# Nanobody substitutions against a dinitrogenase iron-molybdenum cofactor biosynthesis domain

The nanobody covered the target's C-terminal helix, the tail following it and neighbouring loops. The target was a dinitrogenase iron-molybdenum cofactor biosynthesis domain-containing protein from Pseudomonadota.

Target sequence: MNMEAADSGALVAVATKHGRQVDLHFGHADEFNLYRVDGQGAHLVEVRKVEHYCQEGEGDDDRREQILRALAGCAALFVARVGDGPRARLEKAGIEPVDQYAHEEIEPSLLAWYQGKATF

Starting nanobody: QVQLQESGGGLVQPGGSLRLSCAASGFTFEDHAMYWVRQAPEKGLEWVSVIGSDGSSKYYADSVKGRFTVSRDNAKNTLYLQMNSLKPEDAAQYYCAKLLSSSGNKVTGVRGQGTQVTVSS

All structures and outcomes here were computed predictions, untested by experiment. Each candidate was built on and compared with the template, the best design so far. Numbering is sequential along each chain, and residues belong to the nanobody unless marked as the target's.

## 1. V50I and V107T

V50I and V107T, applied to the starting design, yielded a far looser predicted binder. In the template, V50 in CDR2 rested on target L111, while V107 in CDR3 lay against target Y114, K117 and A118 and hydrogen-bonded backbone to backbone with target T119. The candidate could not be placed reliably, perhaps because of added bulk at 50 or a hydroxyl at 107.

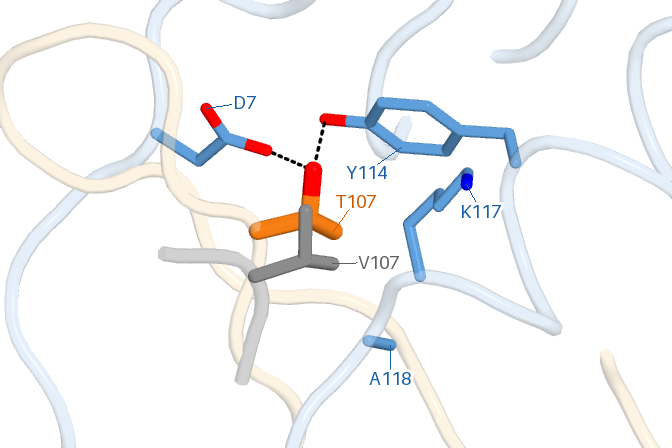
V107T, with the old side chain gray, the new one orange, and target D7, Y114, K117 and A118 blue. Only one of the repeated predictions is pictured each time, with dashes for its possible hydrogen bonds; a bond that most other predictions lack is treated as absent in the text.

## 2. A33S and V107I

Predicted binding strength for A33S with V107I was much lower than for the template. A33 in CDR1 had touched target L111 and shared a backbone hydrogen bond with target Q40. No dependable complex emerged. Serine's polarity or isoleucine's extra carbon may have disturbed a close fit.

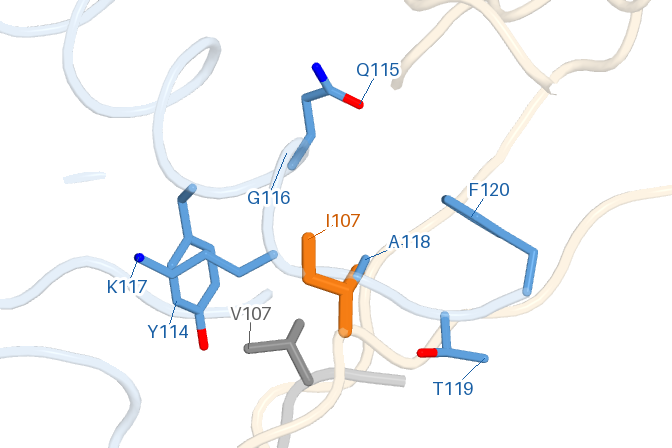
V107I overlaid on the template's pose, beside target Y114 through F120.

## 3. H32S and G109M

With H32S and G109M, expected affinity decreased sharply. H32 had leaned on target Q40, and the backbone of G109 had bonded to that of target T119. The new arrangement was uncertain, but methionine may have crowded the backbone pairing, or serine may have been too short to replace histidine.

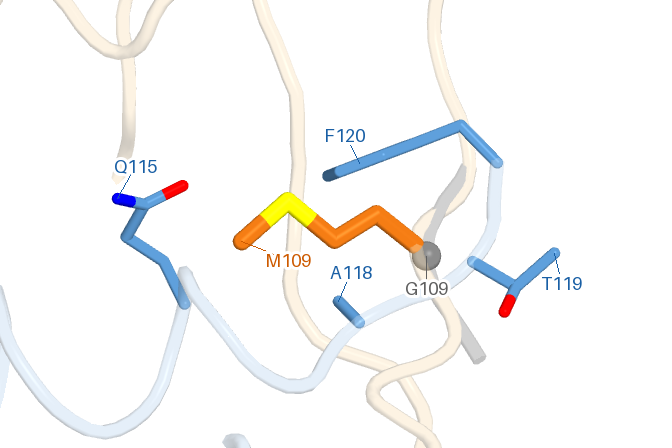
G109M overlaid on the template's pose, near target Q115, A118, T119 and F120.

## 4. A33S and S57R

The A33S and S57R candidate's engagement with the target likely faded greatly. S57 in CDR2 had sat against target P108, near the start of the helix. A long, charged arginine may have fitted poorly there, although no trustworthy structure resulted and A33S could equally have been responsible.

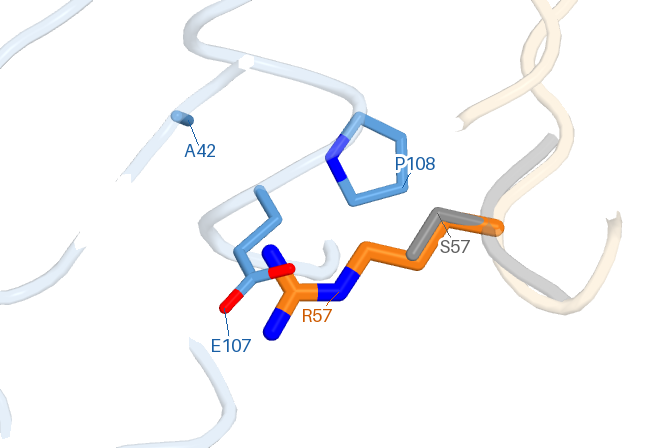
S57R overlaid on the template's pose, near target A42, E107 and P108.

## 5. S101E and T108S

S101E and T108S, both in CDR3, yielded a tighter predicted binder, which became the template. S101 had grazed target D7, whereas E101 lay near target D38, a normally unfavourable meeting of negative charges. Position 108 lost a methyl group and still only brushed target T119. These contacts did not explain the gain.

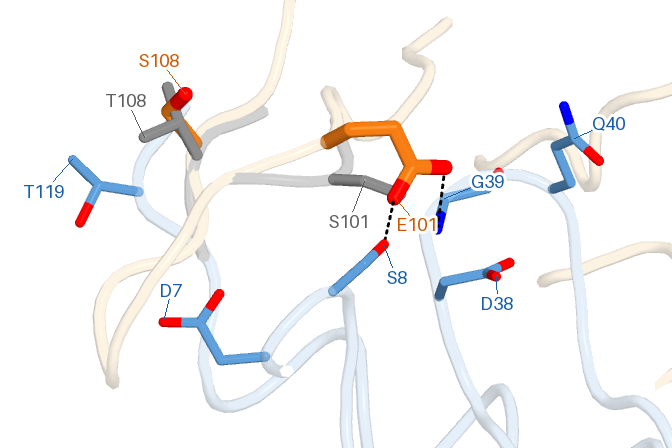
S101E and T108S, with target D7, D38, Q40 and T119 among the residues drawn.

## 6. E101Y and V107E

Computed binding strength for E101Y with V107E was far lower than for the template. Tyrosine removed the like charge near target D38, but glutamate put a charge where valine had nestled among target Y114, K117 and A118. Burying that charge could have been costly, though the model found no convincing arrangement.

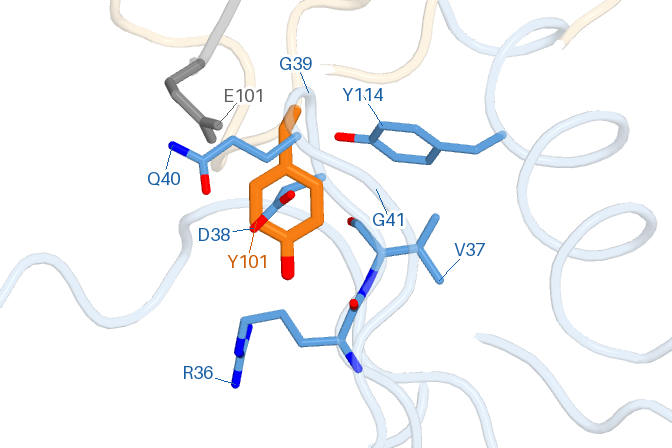
E101Y overlaid on the template's pose, beside target R36 through G41 and Y114.

## 7. Y59V and S102T

With Y59V and S102T, affinity probably decreased. The ring of Y59 in CDR2 had spanned target Y101, E104, P108 and A112. Valine reached only target Y101 and P108, suggesting that breadth mattered here. Position 102 stayed peripheral, its light contacts shifting from target D7, S8 and G9 to target S8 and Y114. Elsewhere, Y35 gained packing with target L111 and V50 with target P108, but H32 and A33 lost their hold on target Q40.

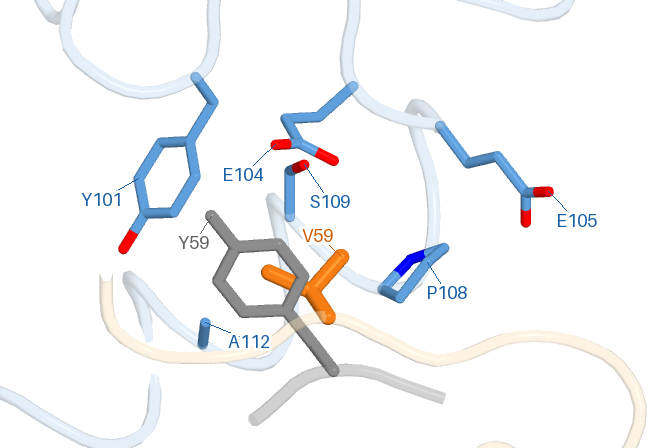
Y59V beside target Y101, E104, P108 and A112.

## 8. Y35W and V110L

Modelled engagement for Y35W with V110L faded markedly. Y35 in CDR1 had rested against target Q115, while V110 had only skimmed target F120. Both substitutions added bulk that may not have fitted, but the binding geometry was unresolved.

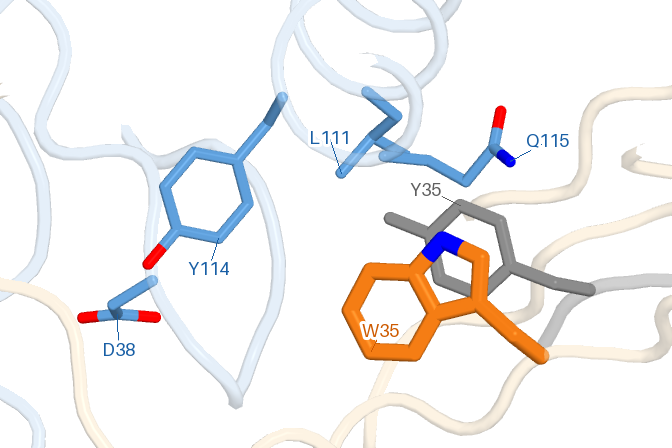
Y35W near target D38, L111, Y114 and Q115.

## 9. A33S and S108T

A33S and S108T yielded a much looser predicted binder, with no reliable placement. Every candidate containing A33S fared badly, consistent with target L111 preferring a nonpolar neighbour. However, A33S never appeared alone, and here its partner undid part of candidate 5.

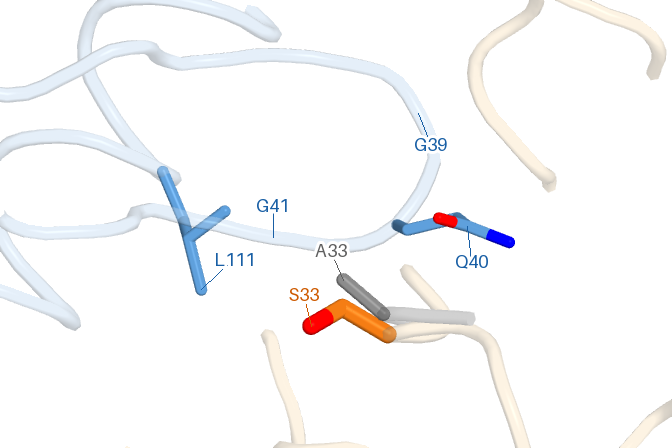
A33S near target G39, Q40, G41 and L111.

## 10. Y35I and S108Q

Predicted binding strength for Y35I with S108Q fell well below the template's. Isoleucine offered target Q115 neither a flat ring nor a hydrogen-bonding group, and glutamine lengthened a side chain at the edge of target T119. Either could have hurt, and the complex was too uncertain to tell.

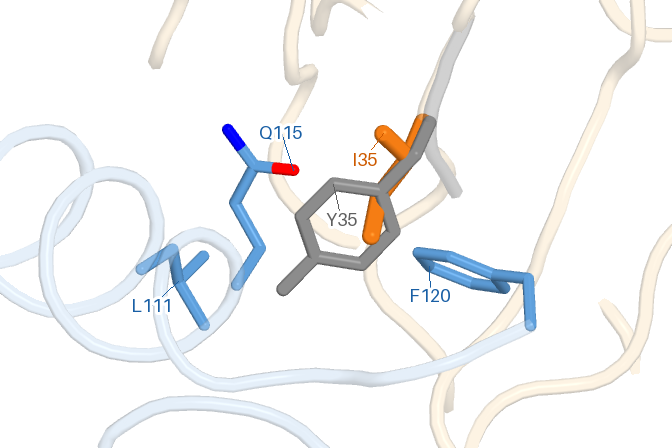
Y35I near target L111, Q115 and F120.

## 11. Y35S and L100R

With Y35S and L100R, expected affinity increased, and this candidate became the template. S35 hydrogen-bonded to target Q115, where tyrosine had simply packed. In the framework, V37 now met target F120 and W47 met target G116, suggesting that the smaller side chain let the helix end settle closer. A33 moved its backbone bond from target Q40 to target G39 and left target L111. R100, like the leucine before it, made no lasting contact, though an indirect contribution remained possible.

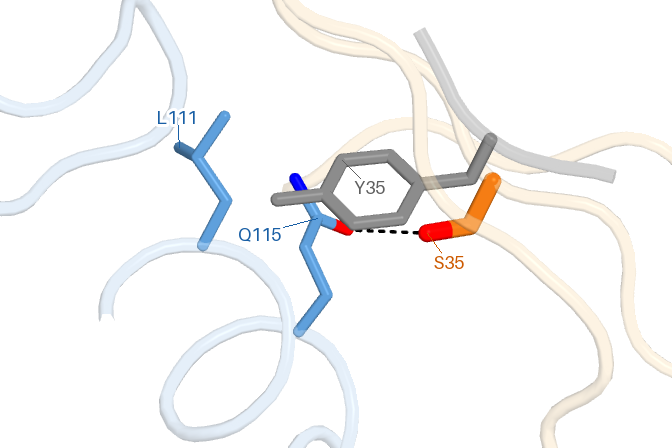
Y35S beside target L111 and Q115.

## 12. S35Y and E101S

Engagement for S35Y with E101S likely faded steeply. These reversions removed the serine bonded to target Q115 and the glutamate now grazing target D7. The candidate had no well-defined position on the target, and the two effects could not be separated.

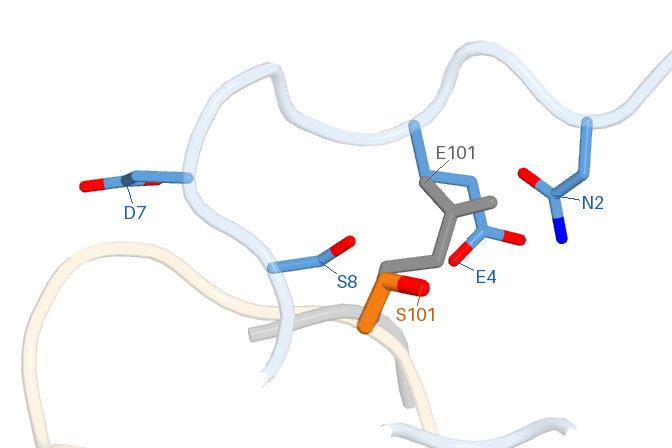
E101S near target N2, E4, D7 and S8.

## 13. S35Y and G104S

S35Y and G104S yielded a far looser predicted binder. Tyrosine pressed against target L111 and Q115 and bonded to the backbone of target L111, while H32, A33 and L99 also gained packing. Lost, however, were the hydrogen bonds to target Q115 and G39 and the contacts of V37 and W47 with target F120 and G116, respectively. Position 104 made no steady contact either way, so the tyrosine was the likelier cause, perhaps by propping the framework away.

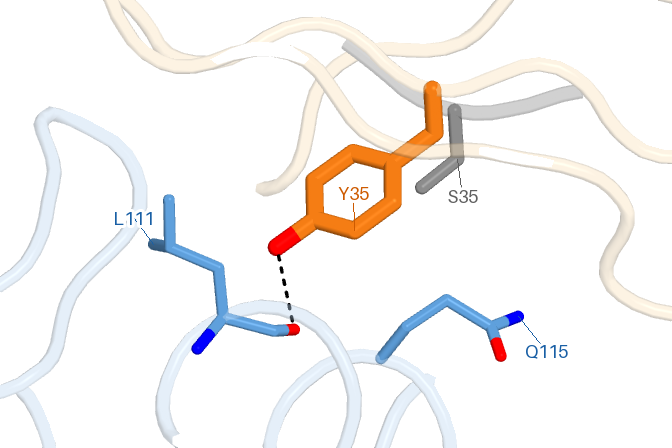
S35Y beside target L111 and Q115.

## 14. E101S and S108T

Computed binding strength for E101S with S108T was much lower than for the template. Reversing candidate 5 changed little locally: S101 brushed target A6 as well as D7, and position 108 still skimmed target T119. H32 regained target Q40, while W47 lost target G116. The E101 and S108 pair evidently mattered, for reasons its direct contacts left unclear.

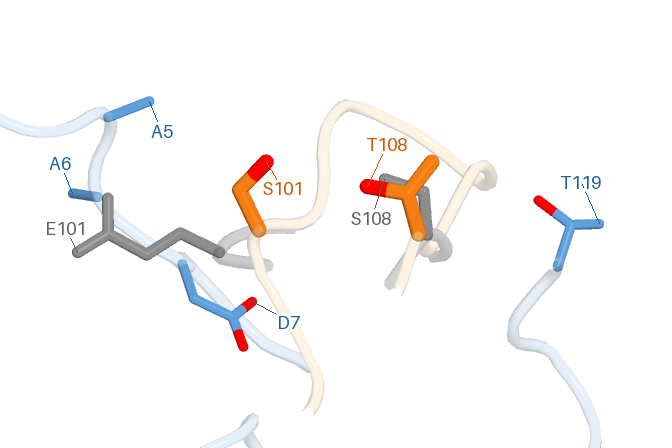
E101S and S108T with target A5, A6, D7 and T119.

## 15. G52L and E101S

With G52L and E101S, expected affinity dropped heavily, and no credible complex formed in the model. G52 in CDR2 had lain just within reach of target L111, possibly leaving too little room for leucine. E101S, present in other poor candidates, was also suspect.

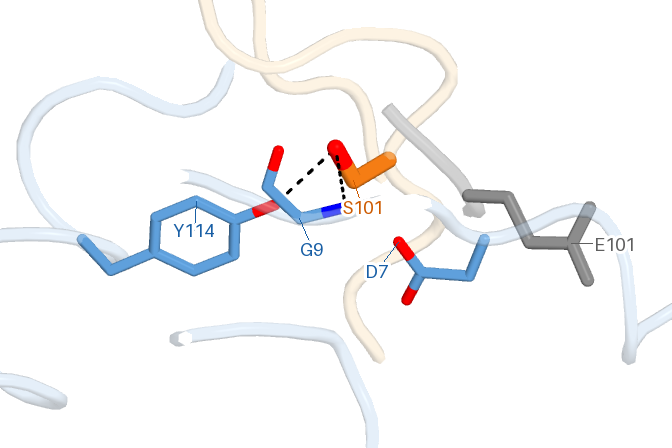
E101S near target D7, G9 and Y114.

## 16. G104Y and S108T

Engagement for G104Y with S108T likely faded. Where glycine had made no stable contact, Y104 lay against target A10, A75, W113 and K117 and hydrogen-bonded to target E96. T108 lightly touched target A118 as well as T119. Meanwhile, V37 lost target F120 and W47 lost target G116, which may have outweighed the new patch.

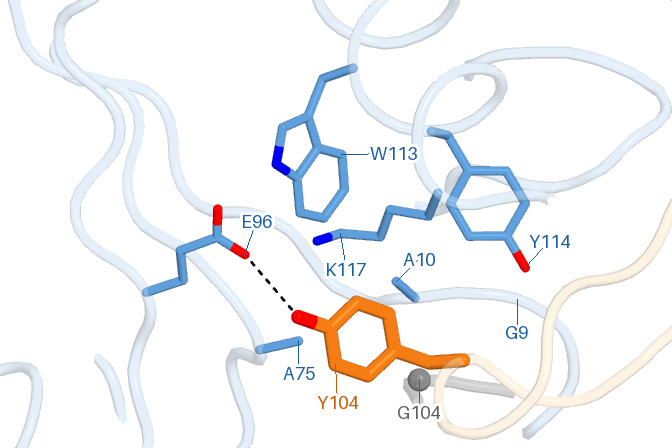
G104Y among target A10, A75, E96, W113 and K117.

## The resulting design

Candidate 11 was the best overall. It carried Y35S, L100R, S101E and T108S and was predicted to bind far better than the starting nanobody, with moderate confidence in its interface.

Final sequence: QVQLQESGGGLVQPGGSLRLSCAASGFTFEDHAMSWVRQAPEKGLEWVSVIGSDGSSKYYADSVKGRFTVSRDNAKNTLYLQMNSLKPEDAAQYYCAKLRESSGNKVSGVRGQGTQVTVSS

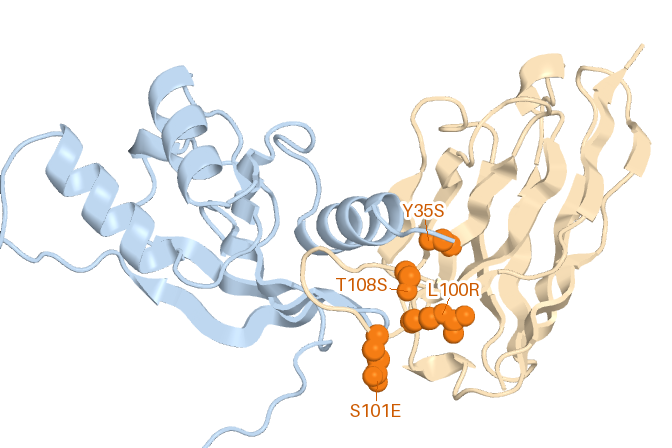
The final complex, with the target pale blue, the nanobody pale orange and side chains differing from the start as orange spheres.

## What this target wants from a binder

The predictions favoured nonpolar and aromatic packing along the target helix, supplied by W47, V50, Y59 and L99, with target F120 surrounded by V37, L45, A97, L99 and R111. Backbone hydrogen bonds tied V107 and G109 to target T119 and A33 to target G39, while S102 bonded to target Y114. The preferred design had a small hydrogen-bonding serine at 35, facing target Q115, together with R100 and the E101 and S108 pair.

The predictions disfavoured candidates with bulky residues at 35, 52, 57 or 109, serine at 33, valine at 59, or any tested replacement for V107. Because substitutions came in pairs, each of these preferences was an inference. New contacts elsewhere did not pay off when the framework lost its packing against target G116 and F120.